Researcher: A tryptophan on a helix is the landmark of this site on the target, the land plant ribonuclease P/MRP protein subunit POP5.

The target sequence is: MVVFKNRYMVLEMVVGHGLRLADVKITQNDVASAIQESLLVNFGEYGLASSLPSLQVKYVNGGTGICVVRSSRKQYRTIWAAITFVTEIRKLPLVFNLLDLSVQVRVGGQRSSVTQRS

The starting minibinder, 93 residues long, is: MSEEEEFEKMLILFLRLMTRNMIRAMRIMKKKAKEGGEDSEEEAEEAEELFKKIHEMNMEAFEAFLSPDDLEEKYEIAEQHEEKVEEEFNSLQ

Modelled complex:
């Protein structure tokens, strides 16, 4: 049986001034709120409502800046766009850099995500 | 490759371009904050304004990118955006 797939976005948080991420301690809630606000601002209430049920911030390391966000196949492009549009968290200039987009492929197959260089 | 798959690839590439532009602007912001000097505060403010302007250019280009149905027109919009952003970065140097 083929299992339908989710998308996992592995992100790096990049800050633009002299503060270190370890000193700011950005949390999972901070990231989730930033993505939700971006969805609302850039895609309206419909964009937020349609994306929110599948949006899951799975992991945030405030020290390293690594984040993992999961979404459904149907909504990942909208969520990725919303992530791309984030320019700040708590008034700190901040951008997410997508390190990897992982696609879960059929149970039993080992063809994992397509790794992209940038 | 279907039109849908080609659009998806183009959308992905455009989002990556937007991210690259923002990271480049952030690098300038970090550099100006570290260079010091008599007017380092003014240079830091200029770098912050550049960051905001690059973001505005990104968002305007993204809306323009979405408007046409034709994939070749979308590609041309992305190329024009890349060129305009490069000009903006060069005007600060």
């Amino acid at each position: 049986m083929v299992v339908f797939k989710n998308r996992y976005m592995v992100l790096e948080m990049v800050v633009g001034h002299g503060l270190r991420l370890a000193d700011v301690k950005i949390t999972q809630n901070d990231v989730a709120s930033a993505i939700q606000e971006s969805l609302l601002v850039n895609f309206g209430e419909y964009g937020l409502a349609s994306s929110l049920p599948s949006l899951q911030v799975k992991y945030v390391n405030g020290g390293t800046g690594i984040c993992v966000v999961r979404s459904s196949r149907k909504q990942y492009r909208t969520i990725w766009a919303a992530i791309t549009f984030v320019t700040e968290i708590r008034k700190l200039p901040l951008v997410f850099n997508l390190l990897d987009l992982s696609v879960q492929v059929r149970v039993g197959g080992q063809r994992s995500s397509v790794t992209q260089r940038s | 490759m279907s039109e849908e798959e080609e659009f998806e690839k183009m959308l992905i590439l455009f989002l990556r371009l937007m991210t690259r532009n923002m990271i480049r602007a952030m690098r300038i912001m970090k550099k100006k904050a570290k260079e010091g000097g008599e007017d380092s505060e003014e240079e830091a403010e200029e770098a912050e304004e550049l960051f905001k302007k690059i973001h505005e250019m990104n968002m305007e280009a993204f809306e323009a990118f979405l408007s046409p149905d034709d994939l070749e027109e979308k590609y041309e919009i992305a190329e024009q955006h890349e060129e305009k952003v490069e000009e903006e970065f060069n005007s600060l140097q």

How do they meet?

Modeller: Every structure and binding effect here is predicted by computer, with none measured at the bench. The binder's first helix runs from the target's Arg77 and Trp80, across strand residues Val95 and Asn97, to the loop at Gly16. Its second helix covers the target's Phe85 and Thr87.

Researcher: What happens with Met29Ala and Lys30Arg in the binder's first helix, plus Phe51His in its second?

Modeller: The design ranks far lower, so the start remains the current lead. Originally, Lys30 rests against the target's Gly16, Met29 grazes it, and Phe51 lies on the target's Thr87 and Val95. The altered binder cannot be placed reliably, so no new contacts explain the drop.

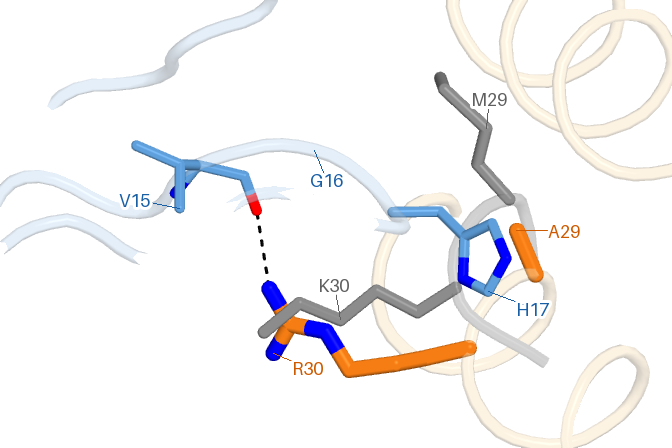
Lys30Arg and Met29Ala are shown near the target's Val15, Gly16 and His17, with old side chains gray, new ones orange and target residues blue. Each close-up shows one of several predicted models, with close polar atoms joined by dashes; the description keeps to bonds found in a majority of the models.

Researcher: And Glu8Asp and Lys30Arg in the first helix, with Met59Arg in the second?

Modeller: This ranks higher and becomes the current lead. Arg30 still meets the target's Gly16 and adds a hydrogen bond to the backbone of Val15. The shorter Asp8 keeps the salt bridge to the target's Arg77 but loses the hydrogen bond to Tyr76, while Arg59 lies against the target's Phe85 as methionine does. The backbone bond may help, though the substitutions cannot be credited separately.

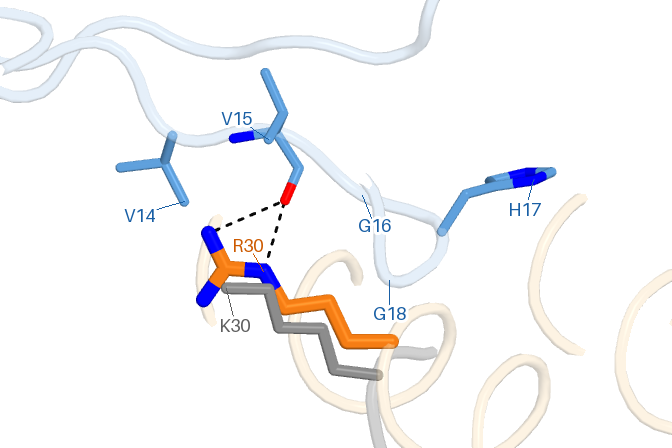
Lys30Arg is shown beside the target's stretch from Val14 to Gly18.

Researcher: What does Glu48Ser do in the second helix?

Modeller: The ranking stays about level, and the current lead keeps Glu48. Neither side chain makes lasting contact with the target, which probably explains why removing the charge matters little.

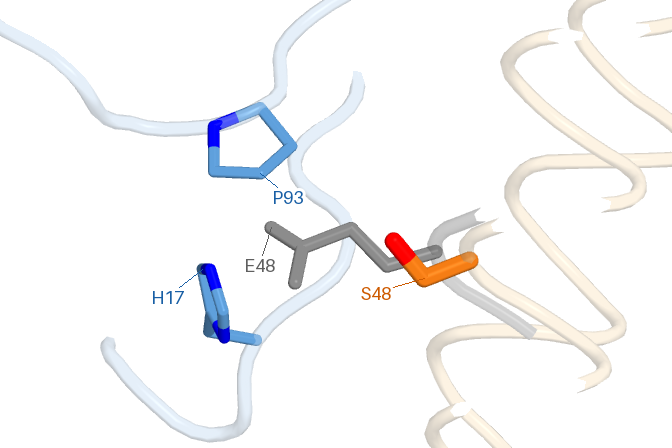
Glu48Ser is shown with the target's His17 and Pro93.

Researcher: How about Thr19Tyr, midway along the first helix?

Modeller: It ranks far lower and is dropped. Threonine sits against the target's Asn97, whereas tyrosine reaches Trp80, Thr84 and Leu98. The target's Thr84 also trades contact with the binder's Leu15 for Met18. The rigid ring may be forcing its neighbours into a poorer fit.

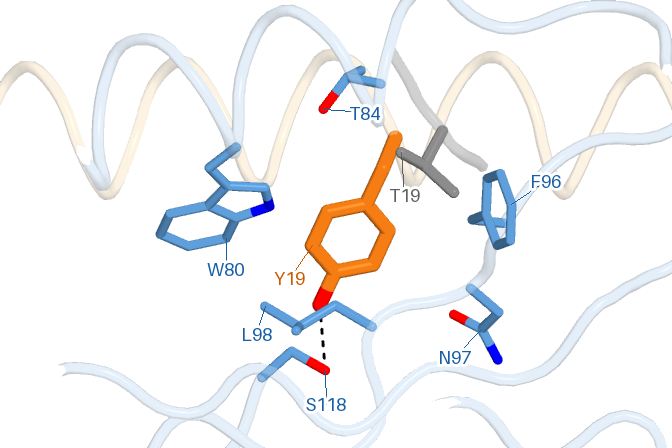
Thr19Tyr is shown among the target's Trp80, Thr84, Asn97 and Leu98.

Researcher: What about Leu15Ser, Arg16Lys and Met29Ala, all in that helix?

Modeller: Together they rank far lower, leaving the current lead in place. There, Leu15 nestles against the target's Trp80, Ala81 and Thr84, while Arg16 and Met29 only brush the surface. Losing leucine's bulk is a plausible cost, but this design has no dependable bound arrangement to check that against.

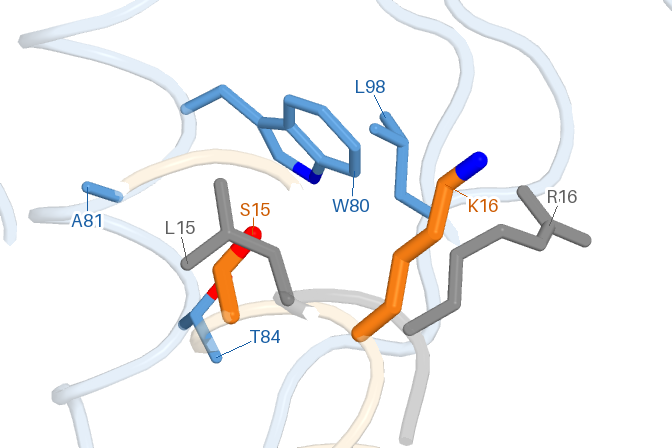
Leu15Ser and Arg16Lys are shown with the target's Trp80, Ala81, Thr84 and Leu98.

Researcher: Suppose the first helix takes Glu4Ile and Met29Phe, and the second Phe62Leu?

Modeller: That design ranks far lower and is set aside. Ile4 gives up a salt bridge to the target's Arg77. Phe62 spans the target's Phe43, Ala81 and Phe85, but leucine reaches only Phe85. Phe29 settles on the target's His17, the binder's Arg16 gains the target's Trp80, and Thr19 loses the target's Asn97. Either the missing charge or the missing ring could be responsible.

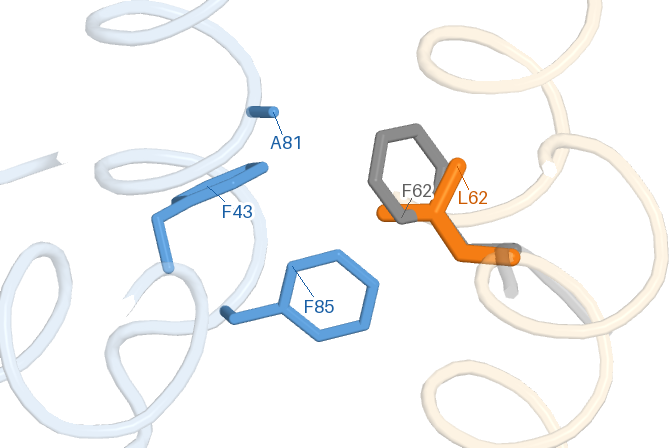
Phe62Leu is shown facing the target's Phe43, Ala81 and Phe85.

Researcher: And Leu11Ala alone, early in the first helix?

Modeller: It ranks far lower, so leucine stays. Leu11 lies against the target's Arg77, which alanine no longer touches steadily; a new contact between the binder's Arg16 and the target's Trp80 does not compensate. Arginine has a hydrocarbon stem beneath its charged tip, and covering that stem may be leucine's contribution.

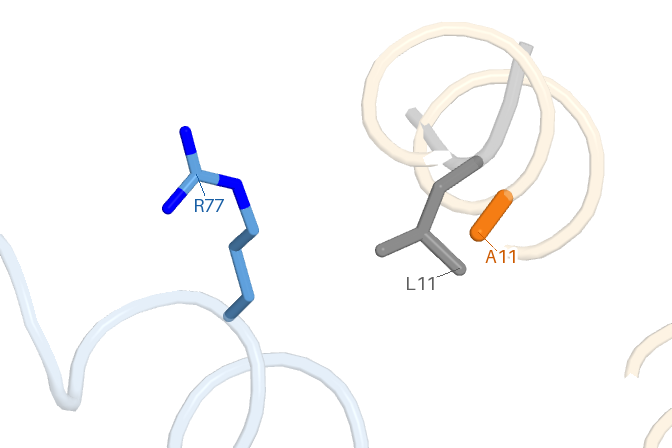
Leu11Ala is shown next to the target's Arg77.

Researcher: How does Leu15Phe fare with Glu48Ile and Arg59Leu in the second helix?

Modeller: The combination ranks lower and is not carried forward. Phe15 retains the target's Trp80 and Ala81 but cedes Thr84 to the binder's Met18, while Arg16 picks up the target's Ser118. Ile48 stays off the interface, and Leu59 still meets the target's Phe85. The ring may fit less well than leucine, though its effect is not isolated.

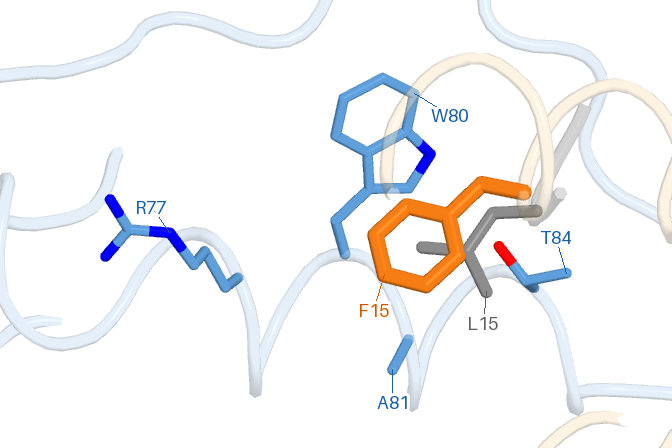
Leu15Phe is shown with the target's Arg77, Trp80, Ala81 and Thr84.

Researcher: What comes of Ile12Tyr, Thr19Ser and Arg30Phe along the first helix?

Modeller: They rank far lower, and the current lead stands. Tyr12 extends beyond the target's Trp80 to Leu98, Arg117 and Ser118. Ser19 exchanges contact with the target's Asn97 for a hydrogen bond to the Phe96 backbone. Phe30 touches the target's Gly16 and Pro93 but cannot donate arginine's hydrogen bond to Val15. That loss may contribute, and touching more of the target is evidently no guarantee.

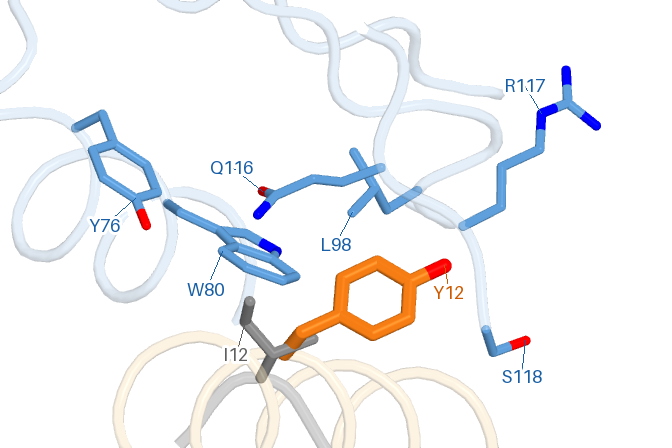
Ile12Tyr is shown near the target's Trp80, Leu98, Arg117 and Ser118.

Researcher: And Leu15Glu and Ala33Lys in the first helix, with Phe51Tyr in the second?

Modeller: The design ranks about the same, so none is adopted. Glu15 keeps the target's Trp80 and Ala81, presumably through its carbon stem, while the binder's Met18 takes over the target's Thr84. Lys33 loses alanine's contact with the target's His17. Tyr51 bonds to the target's Thr87 backbone and swaps Val95 for Pro93, and Arg30 gains the target's Leu19. Gains and losses may cancel.

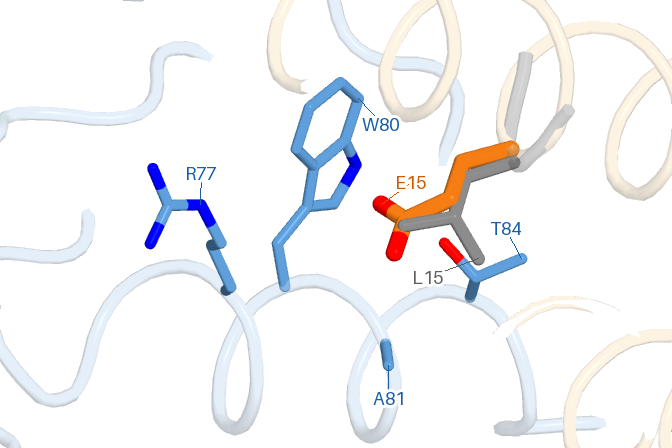
Leu15Glu is shown beside the target's Arg77, Trp80, Ala81 and Thr84.

Researcher: What does His55Tyr do in the second helix?

Modeller: It ranks far lower, and histidine is retained. Both rings lie against the target's Phe85 and Thr87, so the local contacts do not explain it. Elsewhere, the binder's Met26 loses the target's Val14 and Met18 gains the target's Thr84, suggesting that the larger ring shifts how the binder sits.

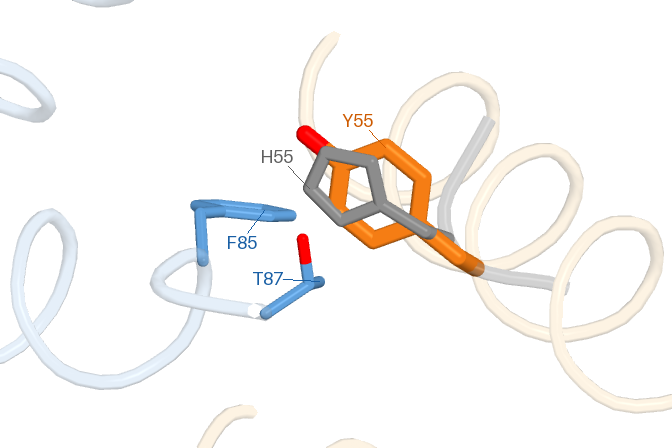
His55Tyr is shown with the target's Phe85 and Thr87.

Researcher: How about Thr19Met in the first helix?

Modeller: This one ranks higher and takes over as the current lead. Methionine keeps the target's Asn97 and adds Thr84, Phe96 and Leu98, bridging helix and strand. The binder's Leu15 exchanges the target's Thr84 for Arg77, and Arg16 meets the target's Trp80. A flexible, unbranched chain seems to fill space that threonine leaves empty and tyrosine fits awkwardly.

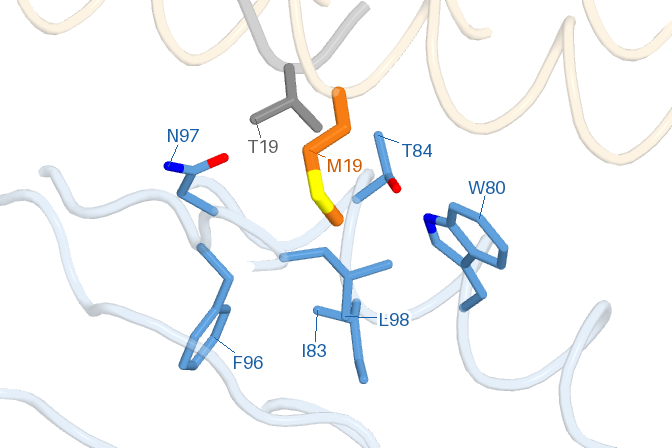
Thr19Met is shown among the target's Thr84, Phe96, Asn97 and Leu98.

Researcher: What if Met19Leu accompanies Phe51Leu and Asn58Lys in the second helix?

Modeller: The result ranks far lower and is discarded. It replaces methionine's reach with a branched chain and removes the ring lying on the target's Thr87 and Val95; Asn58 only skims the target's Phe85. The new binding geometry is too uncertain to say which change matters.

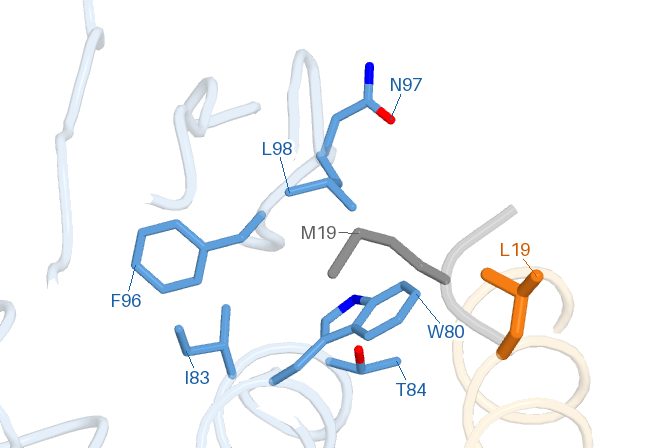
Met19Leu is shown with the target's Thr84, Phe96, Asn97 and Leu98.

Researcher: And Met29Val, late in the first helix?

Modeller: Its rank is essentially unchanged, and Met29 stays. Methionine touches the target's Pro93, while the shorter valine has no stable partner, so this peripheral contact appears dispensable.

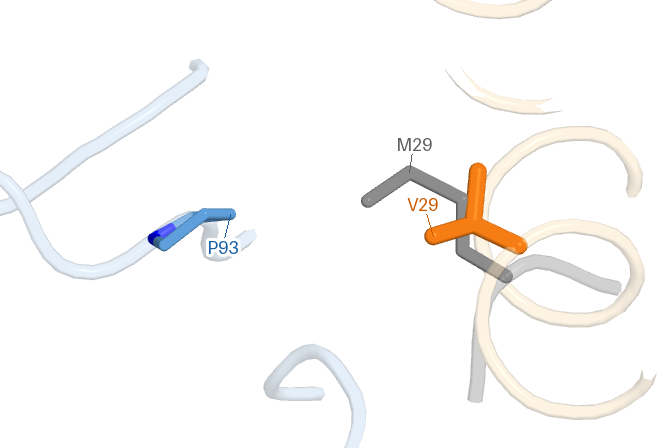
Met29Val is shown near the target's Pro93.

Researcher: What happens with Ile12Asp in the same helix?

Modeller: It ranks higher, making it the current lead. Aspartate preserves isoleucine's contact with the target's Trp80 and forms a salt bridge with Arg77, while the binder's Asp8 loses its own bridge to that arginine. Position 12 may simply be the better place from which to pair with the positive charge.

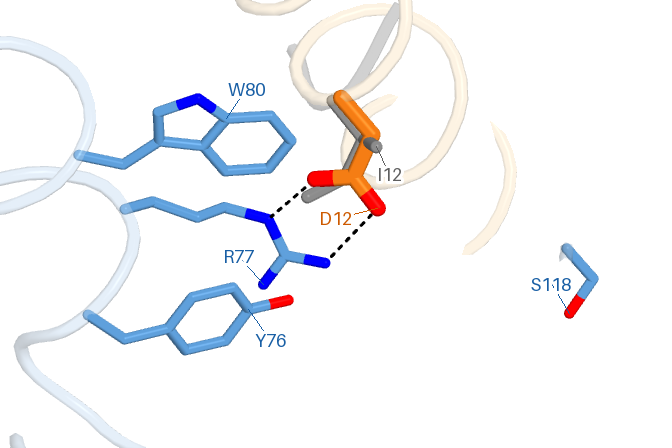
Ile12Asp is shown beside the target's Tyr76, Arg77 and Trp80.

Researcher: How do Leu11Ser and Arg30Lys in the first helix fare with Phe62Ser in the second?

Modeller: They rank far lower, so the current lead holds. None of the new side chains keeps a lasting contact. Ser11 leaves the target's Arg77, Lys30 leaves the target's Val15 backbone and Gly16, and Ser62 leaves the target's Phe43, Ala81 and Phe85. The loss at position 11 echoes Leu11Ala, but all three could contribute.

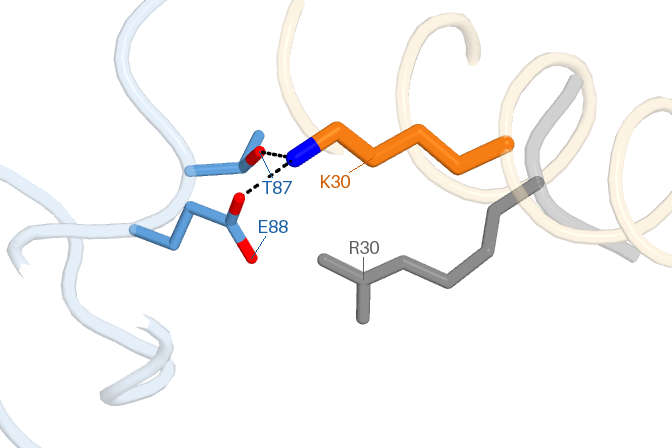
Arg30Lys is shown with the target's Thr87 and Glu88, the old binder overlaid on the new pose.

Researcher: Which design is best overall?

Modeller: The one carrying Glu8Asp, Ile12Asp, Thr19Met, Lys30Arg and Met59Arg. It ranks far higher than the start, and its interface is predicted with confidence.

Its sequence is: MSEEEEFDKMLDLFLRLMMRNMIRAMRIMRKKAKEGGEDSEEEAEEAEELFKKIHEMNREAFEAFLSPDDLEEKYEIAEQHEEKVEEEFNSLQ

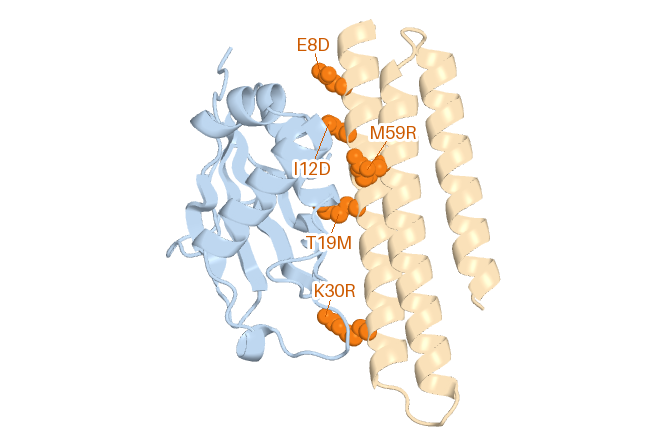
The final complex is shown with the target pale blue, the binder pale orange and side chains that differ from the start as orange spheres.

Researcher: So what does this target want from a binder?

Modeller: The predictions favor meeting the target's Arg77 with both hydrophobic bulk and negative charge, from the binder's Leu11 and Asp12, and placing a flexible Met19 between the target's helix and strand. Single substitutions support those choices, along with histidine over tyrosine at binder position 55.

Evidence from combined substitutions is less direct. It favors Arg30 for bonding to the target's Val15 backbone, a medium-sized chain such as Leu15 against the target's Trp80, and aromatic rings at binder positions 51 and 62. The binder's Met26 covers the target's strands and Arg59 bonds to the target's Asn42 in the final model, though neither is tested alone.

The changes to avoid are shrinking Leu11, putting tyrosine at 19 or 55, and probably removing the rings at 51 and 62. Binder positions 29 and 48 appear to offer more freedom, tolerating valine and serine respectively.